# Nanobody designs against a colicin D immunity protein domain

The target is a colicin D immunity protein domain-containing protein from Mycobacteriales.

Target sequence: MMADGRADVSRMLAVYEPLLRAFVSGELSADNFEAAYLAKFKQDRSQVPGPEFEVLDGLFADVDDYVADAVLRERAGGLDAEQLRDRARAAYTRLYESRPGPGRV

Starting nanobody, numbered sequentially along the chain: QVQLQESGGGLVQPGGSLRLSCAASGRLSGKYTMSWFRQAPGKEREFVATASHSGYRTFYADSVQGRFTVSRDNAKNTVYLQMNSLKPEDTAVYYCAIRFLGDDFESDEYWGQGTQVTVSS

Folding the sequences together gives this model.
């Protein structure tokens, strides 16, 4: 029996941190981030329900809405690379930069 | 600002099936999960199932795993709960719930009025 579900959450979050950091920093292009994030999210076996997963799932939906081709995006809608990076930055901040110290729930 | 309407409850014999629906309306901006909870008389409300915002992942309480299936239709803002192999222990009022994601401070959860499911001989 697992005594504390927070270890599972931490393990899940560690799986995504390097990928998100590389994209937010500009090291990774939106096209490469899209491919990597979709594959990682679909293959991840460490996912556990909760507020942290909901952030990752929301970003998965944003990645799915990313359209690299400007002509297609103009006609069908979707996110461009800058909008996707903004979404990833918001997720990164929520998951990794605002995470509480020991005295928070 | 968000209204949830459940339907599909009723009386069914053990081993039977029911399909619940919950249609969401109102201001549905942003990302949200859609979930099912239930409350039997004299018991606390308990989690049943949830569909993630993307719909790519679903999660279930152990007591219903393998018997219940949650799904959502994004075009209709509707979540469904297919309940198979029903048992008397499944008797409860079933509630639909929406929880919004993100860091804004909008209302976090909205609940429907509930629909009664009764499994009895």
């Amino acid at each position: 029996m697992m005594a504390d579900g927070r270890a599972d959450v931490s393990r899940m979050l560690a799986v995504y941190e390097p990928l998100l950091r590389a994209f937010v920093s500009g090291e990774l292009s939106a096209d490469n981030f899209e491919a990597a994030y979709l594959a990682k999210f679909k293959q991840d076996r460490s996912q556990v329900p909760g507020p942290e997963f909901e952030v990752l799932d929301g970003l998965f939906a944003d990645v799915d809405d990313y359209v690299a081709d400007a002509v297609l995006r103009e006609r069908a809608g979707g996110l461009d690379a800058e909008q996707l990076r903004d979404r990833a930055r918001a997720a990164y901040t929520r998951l990794y930069e605002s995470r509480p110290g020991p005295g928070r729930v | 600002q968000v209204q949830l309407q459940e339907s599909g409850g009723g009386l069914v014999q053990p081993g039977g099936s029911l399909r619940l629906s919950c249609a969401a309306s109102g201001r549905l901006s942003g990302k949200y999960t859609m979930s099912w909870f239930r409350q039997a008389p004299g018991k606390e409300r308990e989690f049943v199932a949830t569909a993630s915002h993307s719909g790519y992942r679903t999660f279930y309480a152990d007591s219903v795993q393998g018997r219940f299936t949650v799904s959502r239709d994004n075009a209709k803002n509707t979540v469904y709960l297919q309940m198979n192999s029903l048992k008397p222990e499944d008797t409860a009022v079933y509630y639909c719930a929406i929880r919004f994601l993100g860091d804004d401070f909008e209302s976090d959860e909205y609940w429907g009025q509930g629909t009664q499911v009764t499994v009895s001989s």

All structures and effects described here come from computation, not from experiment.

## K31R

Binder K31, in CDR1, forms a salt bridge with target D62, packs against G58 and hydrogen-bonds to its backbone, and lies near the like-charged R87. Placed in the starting design, K31R shifts predicted binding very unfavorably. No reliable pose emerges. Arginine keeps the charge, so its broader head may fit poorly beside target R87.

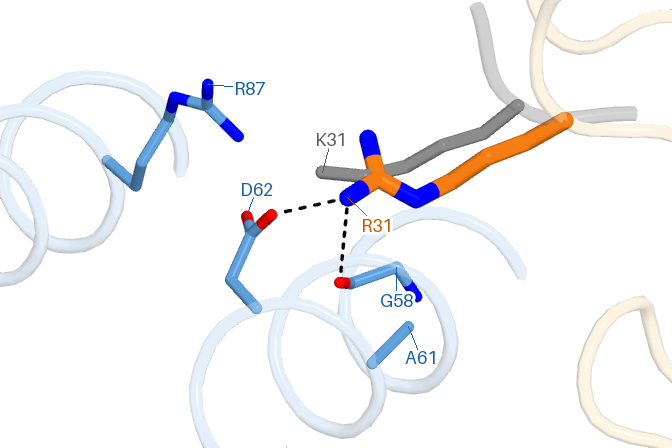
K31R near target G58, A61, D62 and R87, with the old side chain gray, the new one orange and target residues blue. In every panel, a dashed line is a polar contact in that particular model; the text follows the consensus of the predictions, so the two can differ.

## T33K + S52R + L101R

Binder T33 and L101 rest against target E54, while S52 in CDR2 hydrogen-bonds to target D57. Assuming the binder acquires these replacements, the modelled complex will be far less stable. The variant cannot be placed with confidence. Positive charges might seem suited to these acidic partners, but three long side chains may crowd the site.

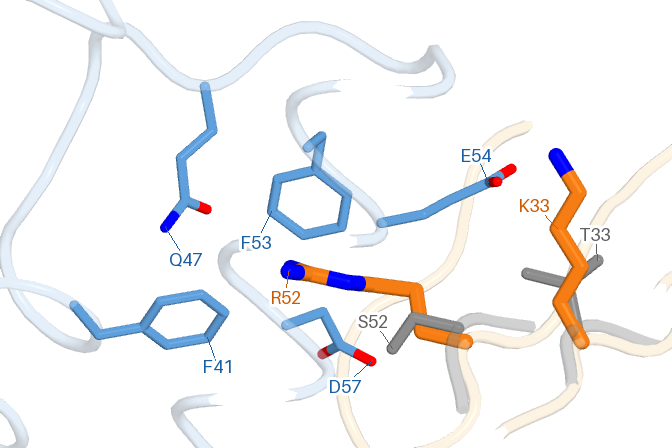
S52R and T33K laid onto the earlier pose, near target F53, E54 and D57.

## T33S + S107I

Binder T33 packs against target E54, and S107 in CDR3 has no lasting contact. T33S + S107I is expected to raise affinity, and this variant becomes the current lead. S33 hydrogen-bonds to target E54, and I107 packs against target P51. Both pairings make chemical sense and either could drive the gain. A few contacts fade elsewhere, including that of binder K31 with the target G58 backbone.

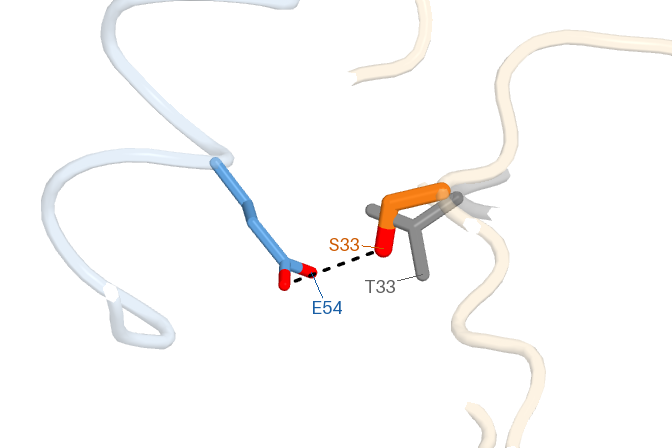
T33S beside target E54.

## F59Y

Binder F59, in CDR2, lies against target Q47, V48, P49 and F53. Predicted affinity for the F59Y variant goes down sharply, and no convincing pose is found. The only addition is a hydroxyl, which may lack room or a polar partner in this largely nonpolar patch.

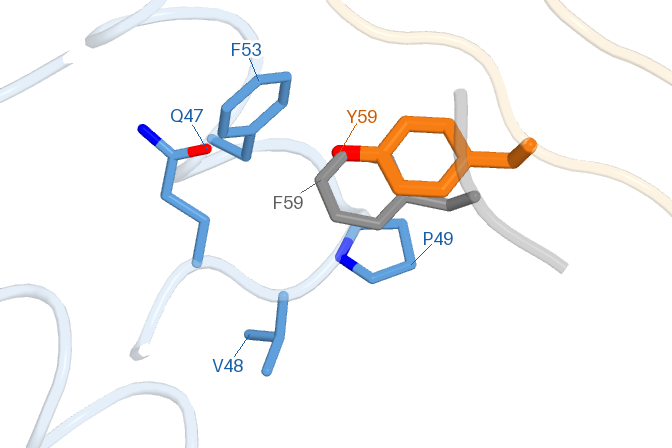
F59Y with target Q47, V48, P49 and F53.

## F105Y

Binder F105, in CDR3, nestles among target V55, G58, L59, R87, A90, A91 and R94. The F105Y variant gains predicted affinity and takes over as the current lead. The ring keeps all these neighbors and adds hydrogen bonds to target D62 and the L59 backbone, although a backbone bond to R94 drops out. This pocket apparently offers a hydroxyl the partners it needs.

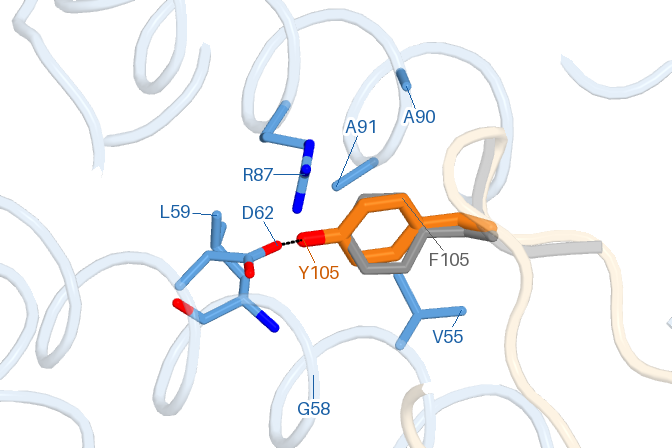
F105Y among target V55, G58, L59, D62, R87, A90 and A91.

## S52F + S54Y + F59M

Binder S52 now only grazes target F53 and D57. Binder S54 hydrogen-bonds to target D57 through both backbone and side chain, and F59 covers the patch around target P49. In the current lead, these replacements shift predicted binding unfavorably.

M59 keeps the same neighbors, F52 packs on target F53, E54 and D57, and Y54 reaches target F60, A61 and D64. However, binder positions 53 and 54 lose their hydrogen bonds to target D57, and binder Y56 leaves target F41 and K42. The new rings may push CDR2 out of place.

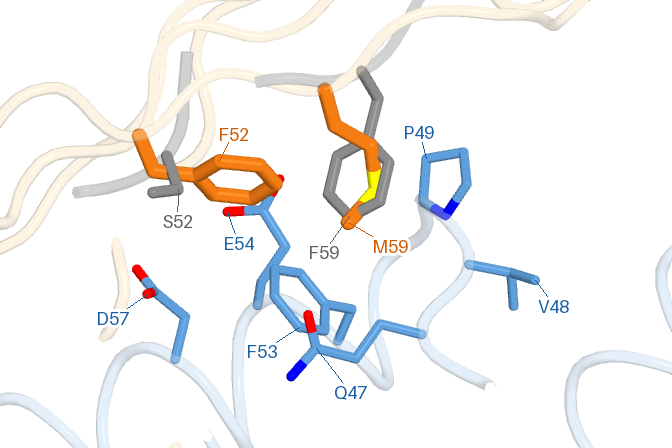
F59M and S52F near target P49, F53, E54 and D57.

## L101V

Binder L101, in CDR3, touches target V55. Assuming the binder acquires L101V, the modelled complex will be about as stable as before. Valine packs on target E54 instead, and a few contacts elsewhere lapse. The position seems to tolerate a smaller aliphatic residue, but the current lead keeps leucine.

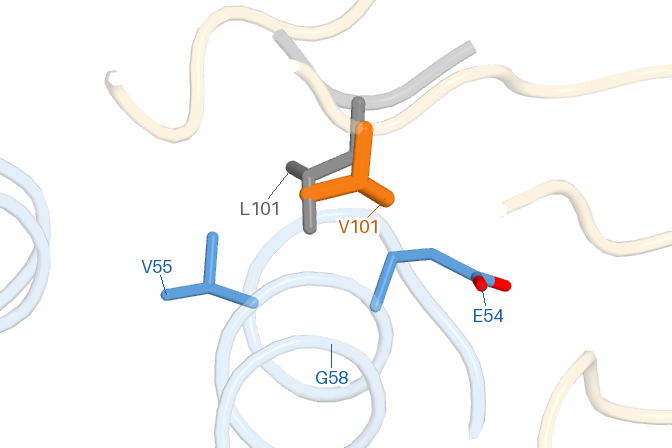
L101V with target E54, V55 and G58.

## S52N + F59Y

Binder S52 skims target F53 and D57, and F59 packs against target Q47, V48, P49 and F53. S52N + F59Y is expected to lower affinity greatly, and the model gives no trustworthy pose. F59Y had this effect alone, so it may be enough to explain the loss.

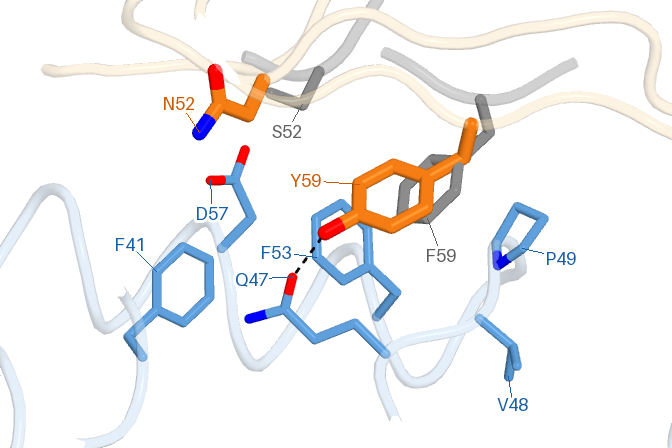
F59Y and S52N near target Q47, P49, F53 and D57.

## R57S + D103E + I107V

Binder R57, in CDR2, hydrogen-bonds to target Q47 and the backbones of F41 and K42, and packs on F53. Binder D103 forms a salt bridge with target R87, and I107 touches target P51. Predicted affinity for this variant goes down. S57 retains only the packing on target F53, E103 loses the salt bridge, and V107 hardly reaches target P51. Any of these losses could contribute.

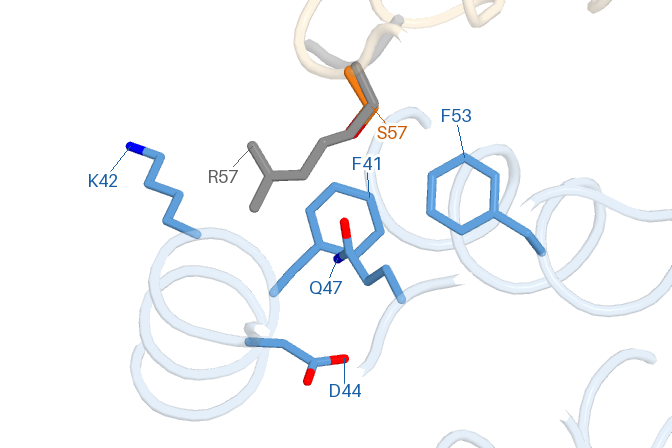
R57S with target F41, K42, D44, Q47 and F53.

## Y105F + I107L

Binder Y105 hydrogen-bonds to target D62 and the L59 backbone, while I107 rests on target P51. The Y105F + I107L variant loses much of its predicted affinity. The pose changes, and F105 moves out of its pocket toward target P51, E52 and L95, though L107 still touches P51. Phenylalanine occupied that pocket in an earlier lead, so the missing hydroxyl is unlikely to be the whole explanation.

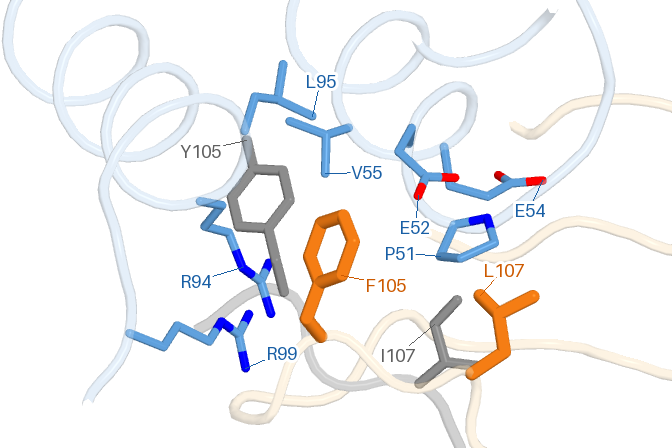
Y105F and I107L near target P51, V55, R94 and L95, with the old binder laid onto the new pose.

## S52K + E106Y + I107V

Binder S52 sits at the edge of target F53 and D57, E106 forms a salt bridge with target R94, and I107 meets target P51. Together, the replacements shift predicted binding strongly for the worse. With no dependable pose the cause is uncertain, but tyrosine cannot form the salt bridge and lysine may fit poorly at binder position 52.

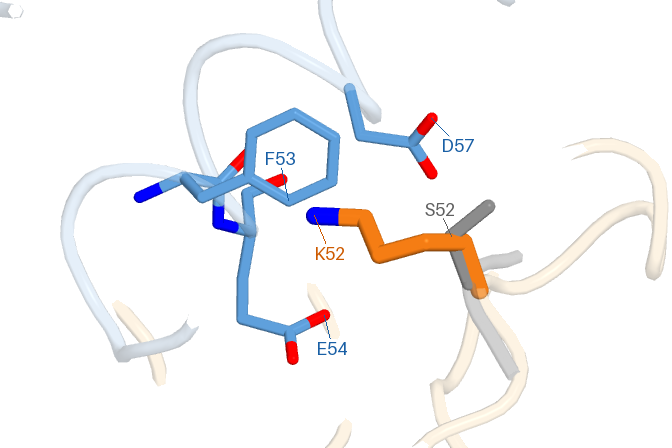
S52K laid onto the earlier pose, beside target F53, E54 and D57.

## R57G + F59M + I107V

Binder R57 bonds to target F41, K42 and Q47, while F59 and I107 pack on target P49 and P51, respectively. With these replacements, the complex is predicted to be less stable. M59 and V107 preserve their packing, but glycine gives up all of the arginine's hydrogen bonds, a plausible source of the decline. The salt bridge from binder D103 to target R87 also disappears.

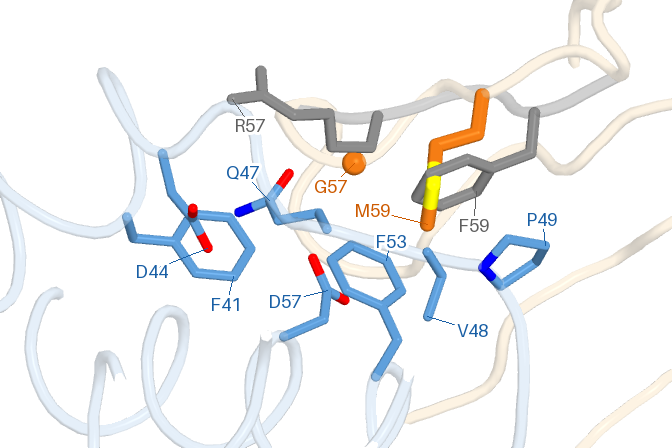
F59M and R57G near target F41, Q47, P49, F53 and D57.

## S54G + R57E + Y105F

Binder S54 hydrogen-bonds to target D57, binder R57 to target F41, K42 and Q47, and binder Y105 to target L59 and D62. This combination is expected to lower affinity severely, and it yields no credible pose. Each replacement removes a side-chain hydrogen-bond donor, and glutamate also brings negative charge to an already acidic surface.

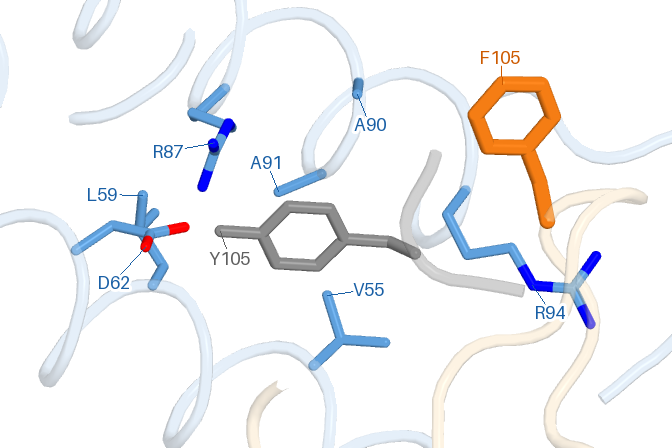
Y105F laid onto the earlier pose, among target V55, L59, D62, R87 and R94.

## S54D + Y105P

Binder S54 pairs with target D57, and Y105 fills the pocket between target V55 and A91. Predicted affinity for the S54D + Y105P variant drops steeply. In an altered pose, binder D54 lies near the like-charged target D64, and P105 only brushes target R94. Charge repulsion and an emptied pocket probably both count against it.

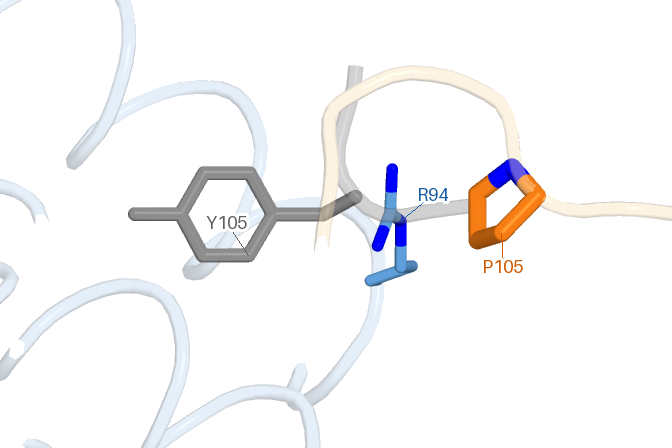
Y105P beside target R94, with the old binder laid onto the new pose.

## S54T + Y56L + E106D

Binder S54 bonds to target D57 and touches F60, Y56 packs on target F41, K42 and F60, and E106 pairs with target R94. The variant gains predicted affinity and becomes the current lead.

T54 keeps both hydrogen bonds to target D57 and packs against D57 and A61. L56 stays on target F41 and F60, and D106 retains the salt bridge. A snugger CDR2 may explain the gain, but no replacement is tested alone. It comes despite losing the salt bridge from binder R99 to target E54 and the bond from binder Y105 to the target L59 backbone.

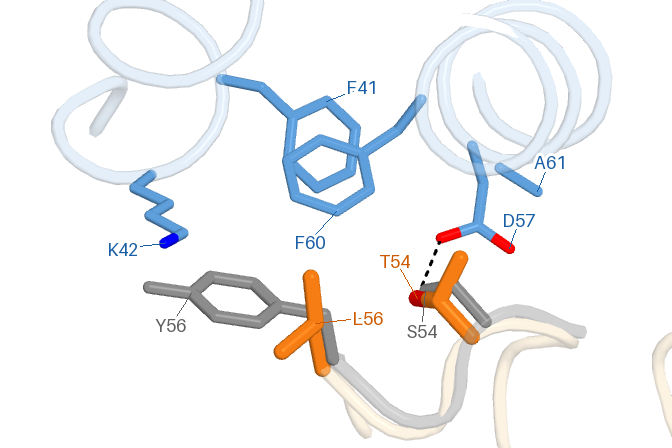
S54T and Y56L with target F41, K42, D57, F60 and A61.

## S52N

Binder S52 makes only glancing contact with target F53 and D57. S52N, placed in the current lead, shifts predicted binding very unfavorably. Asparagine packs on both residues and hydrogen-bonds to target D57, but binder K31 leaves target G58 and D62 for D65. The local gain seems to come at the cost of the fit elsewhere.

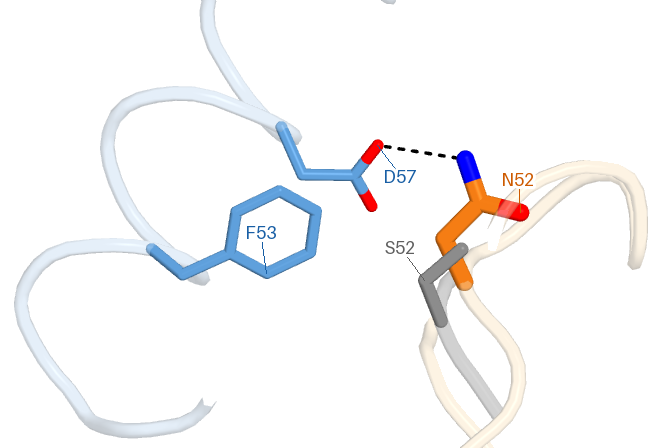
S52N with target F53 and D57.

## R99L + D106E

Binder R99, in CDR3, packs on target P51 and E54, and D106 forms a salt bridge with target R94. Assuming the binder acquires both replacements, the modelled complex will be much less stable. No well-defined pose results. Earlier leads carried E106, so suspicion falls on R99L, which removes a positive charge beside target E54.

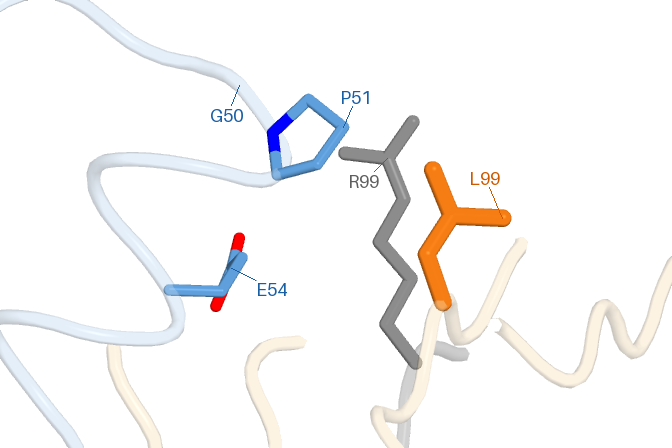
R99L laid onto the earlier pose, near target G50, P51 and E54.

## L56R

Binder L56 lies against target F41 and F60. L56R is expected to lower affinity drastically, and the variant finds no reliable placement. Both tyrosine and leucine are accommodated here, suggesting that these rings prefer an uncharged, hydrophobic partner.

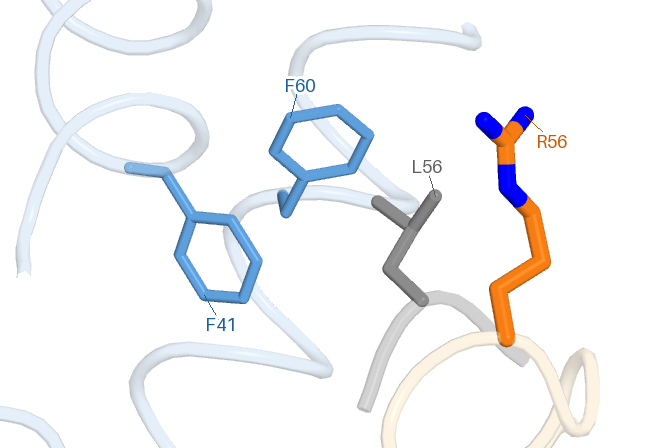
L56R laid onto the earlier pose, beside target F41 and F60.

## S52N + H53N + Y105L

Binder S52 grazes target F53 and D57, the backbone of binder H53 bonds to target D57, and Y105 bonds to target D62 from its pocket. Predicted affinity for this variant goes far down, with no convincing pose. S52N is already costly alone, and leucine offers neither the ring nor the hydroxyl of tyrosine. The effect of H53N cannot be separated out.

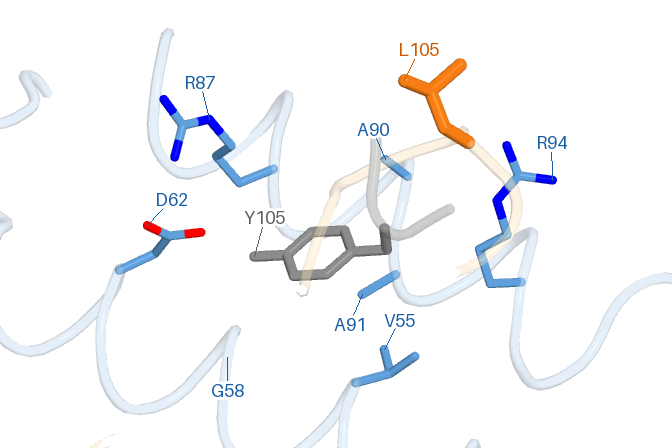
Y105L laid onto the earlier pose, among target V55, G58, D62, R87 and A91.

## The resulting design

The best design carries T33S + S54T + Y56L + F105Y + E106D + S107I. It is predicted to bind far better than the starting nanobody, with a confidently modelled interface.

Final sequence: QVQLQESGGGLVQPGGSLRLSCAASGRLSGKYSMSWFRQAPGKEREFVATASHTGLRTFYADSVQGRFTVSRDNAKNTVYLQMNSLKPEDTAVYYCAIRFLGDDYDIDEYWGQGTQVTVSS

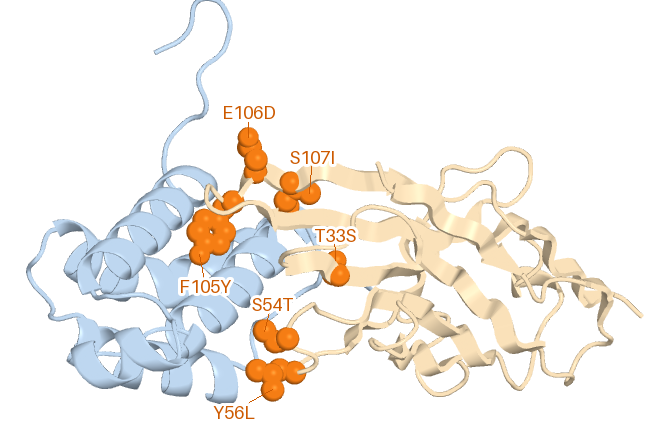
The final complex, with the target pale blue, the binder pale orange and side chains that differ from the start as orange spheres.

## What the target wants from a binder

The predictions favor tyrosine at binder position 105, with its ring in the pocket around target V55, L59 and A91 and its hydroxyl reaching D62. Nearby, aspartates at binder positions 103 and 106 pair with target R87 and R94.

Along the target's acidic stretch, the favored binder residues are lysine at 31 for target D62, serine at 33 and arginine at 99 for target E54, and threonine or serine at 54 for target D57. Binder R57 supplies hydrogen bonds to target F41, K42 and Q47.

Nonpolar contacts complete the modelled interface: binder L56 on target F41 and F60, binder F59 on target P49 and F53, and binder I107 on target P51. Binder position 101 accepts leucine or valine.

The predictions argue against arginine at binder position 31 or 56, tyrosine at 59 and asparagine at 52, each costly on its own. On the weaker evidence of combined replacements, they also favor keeping S52, R57 and R99 and an aromatic ring at 105, and avoiding several long basic side chains crowded against target E54 and D57.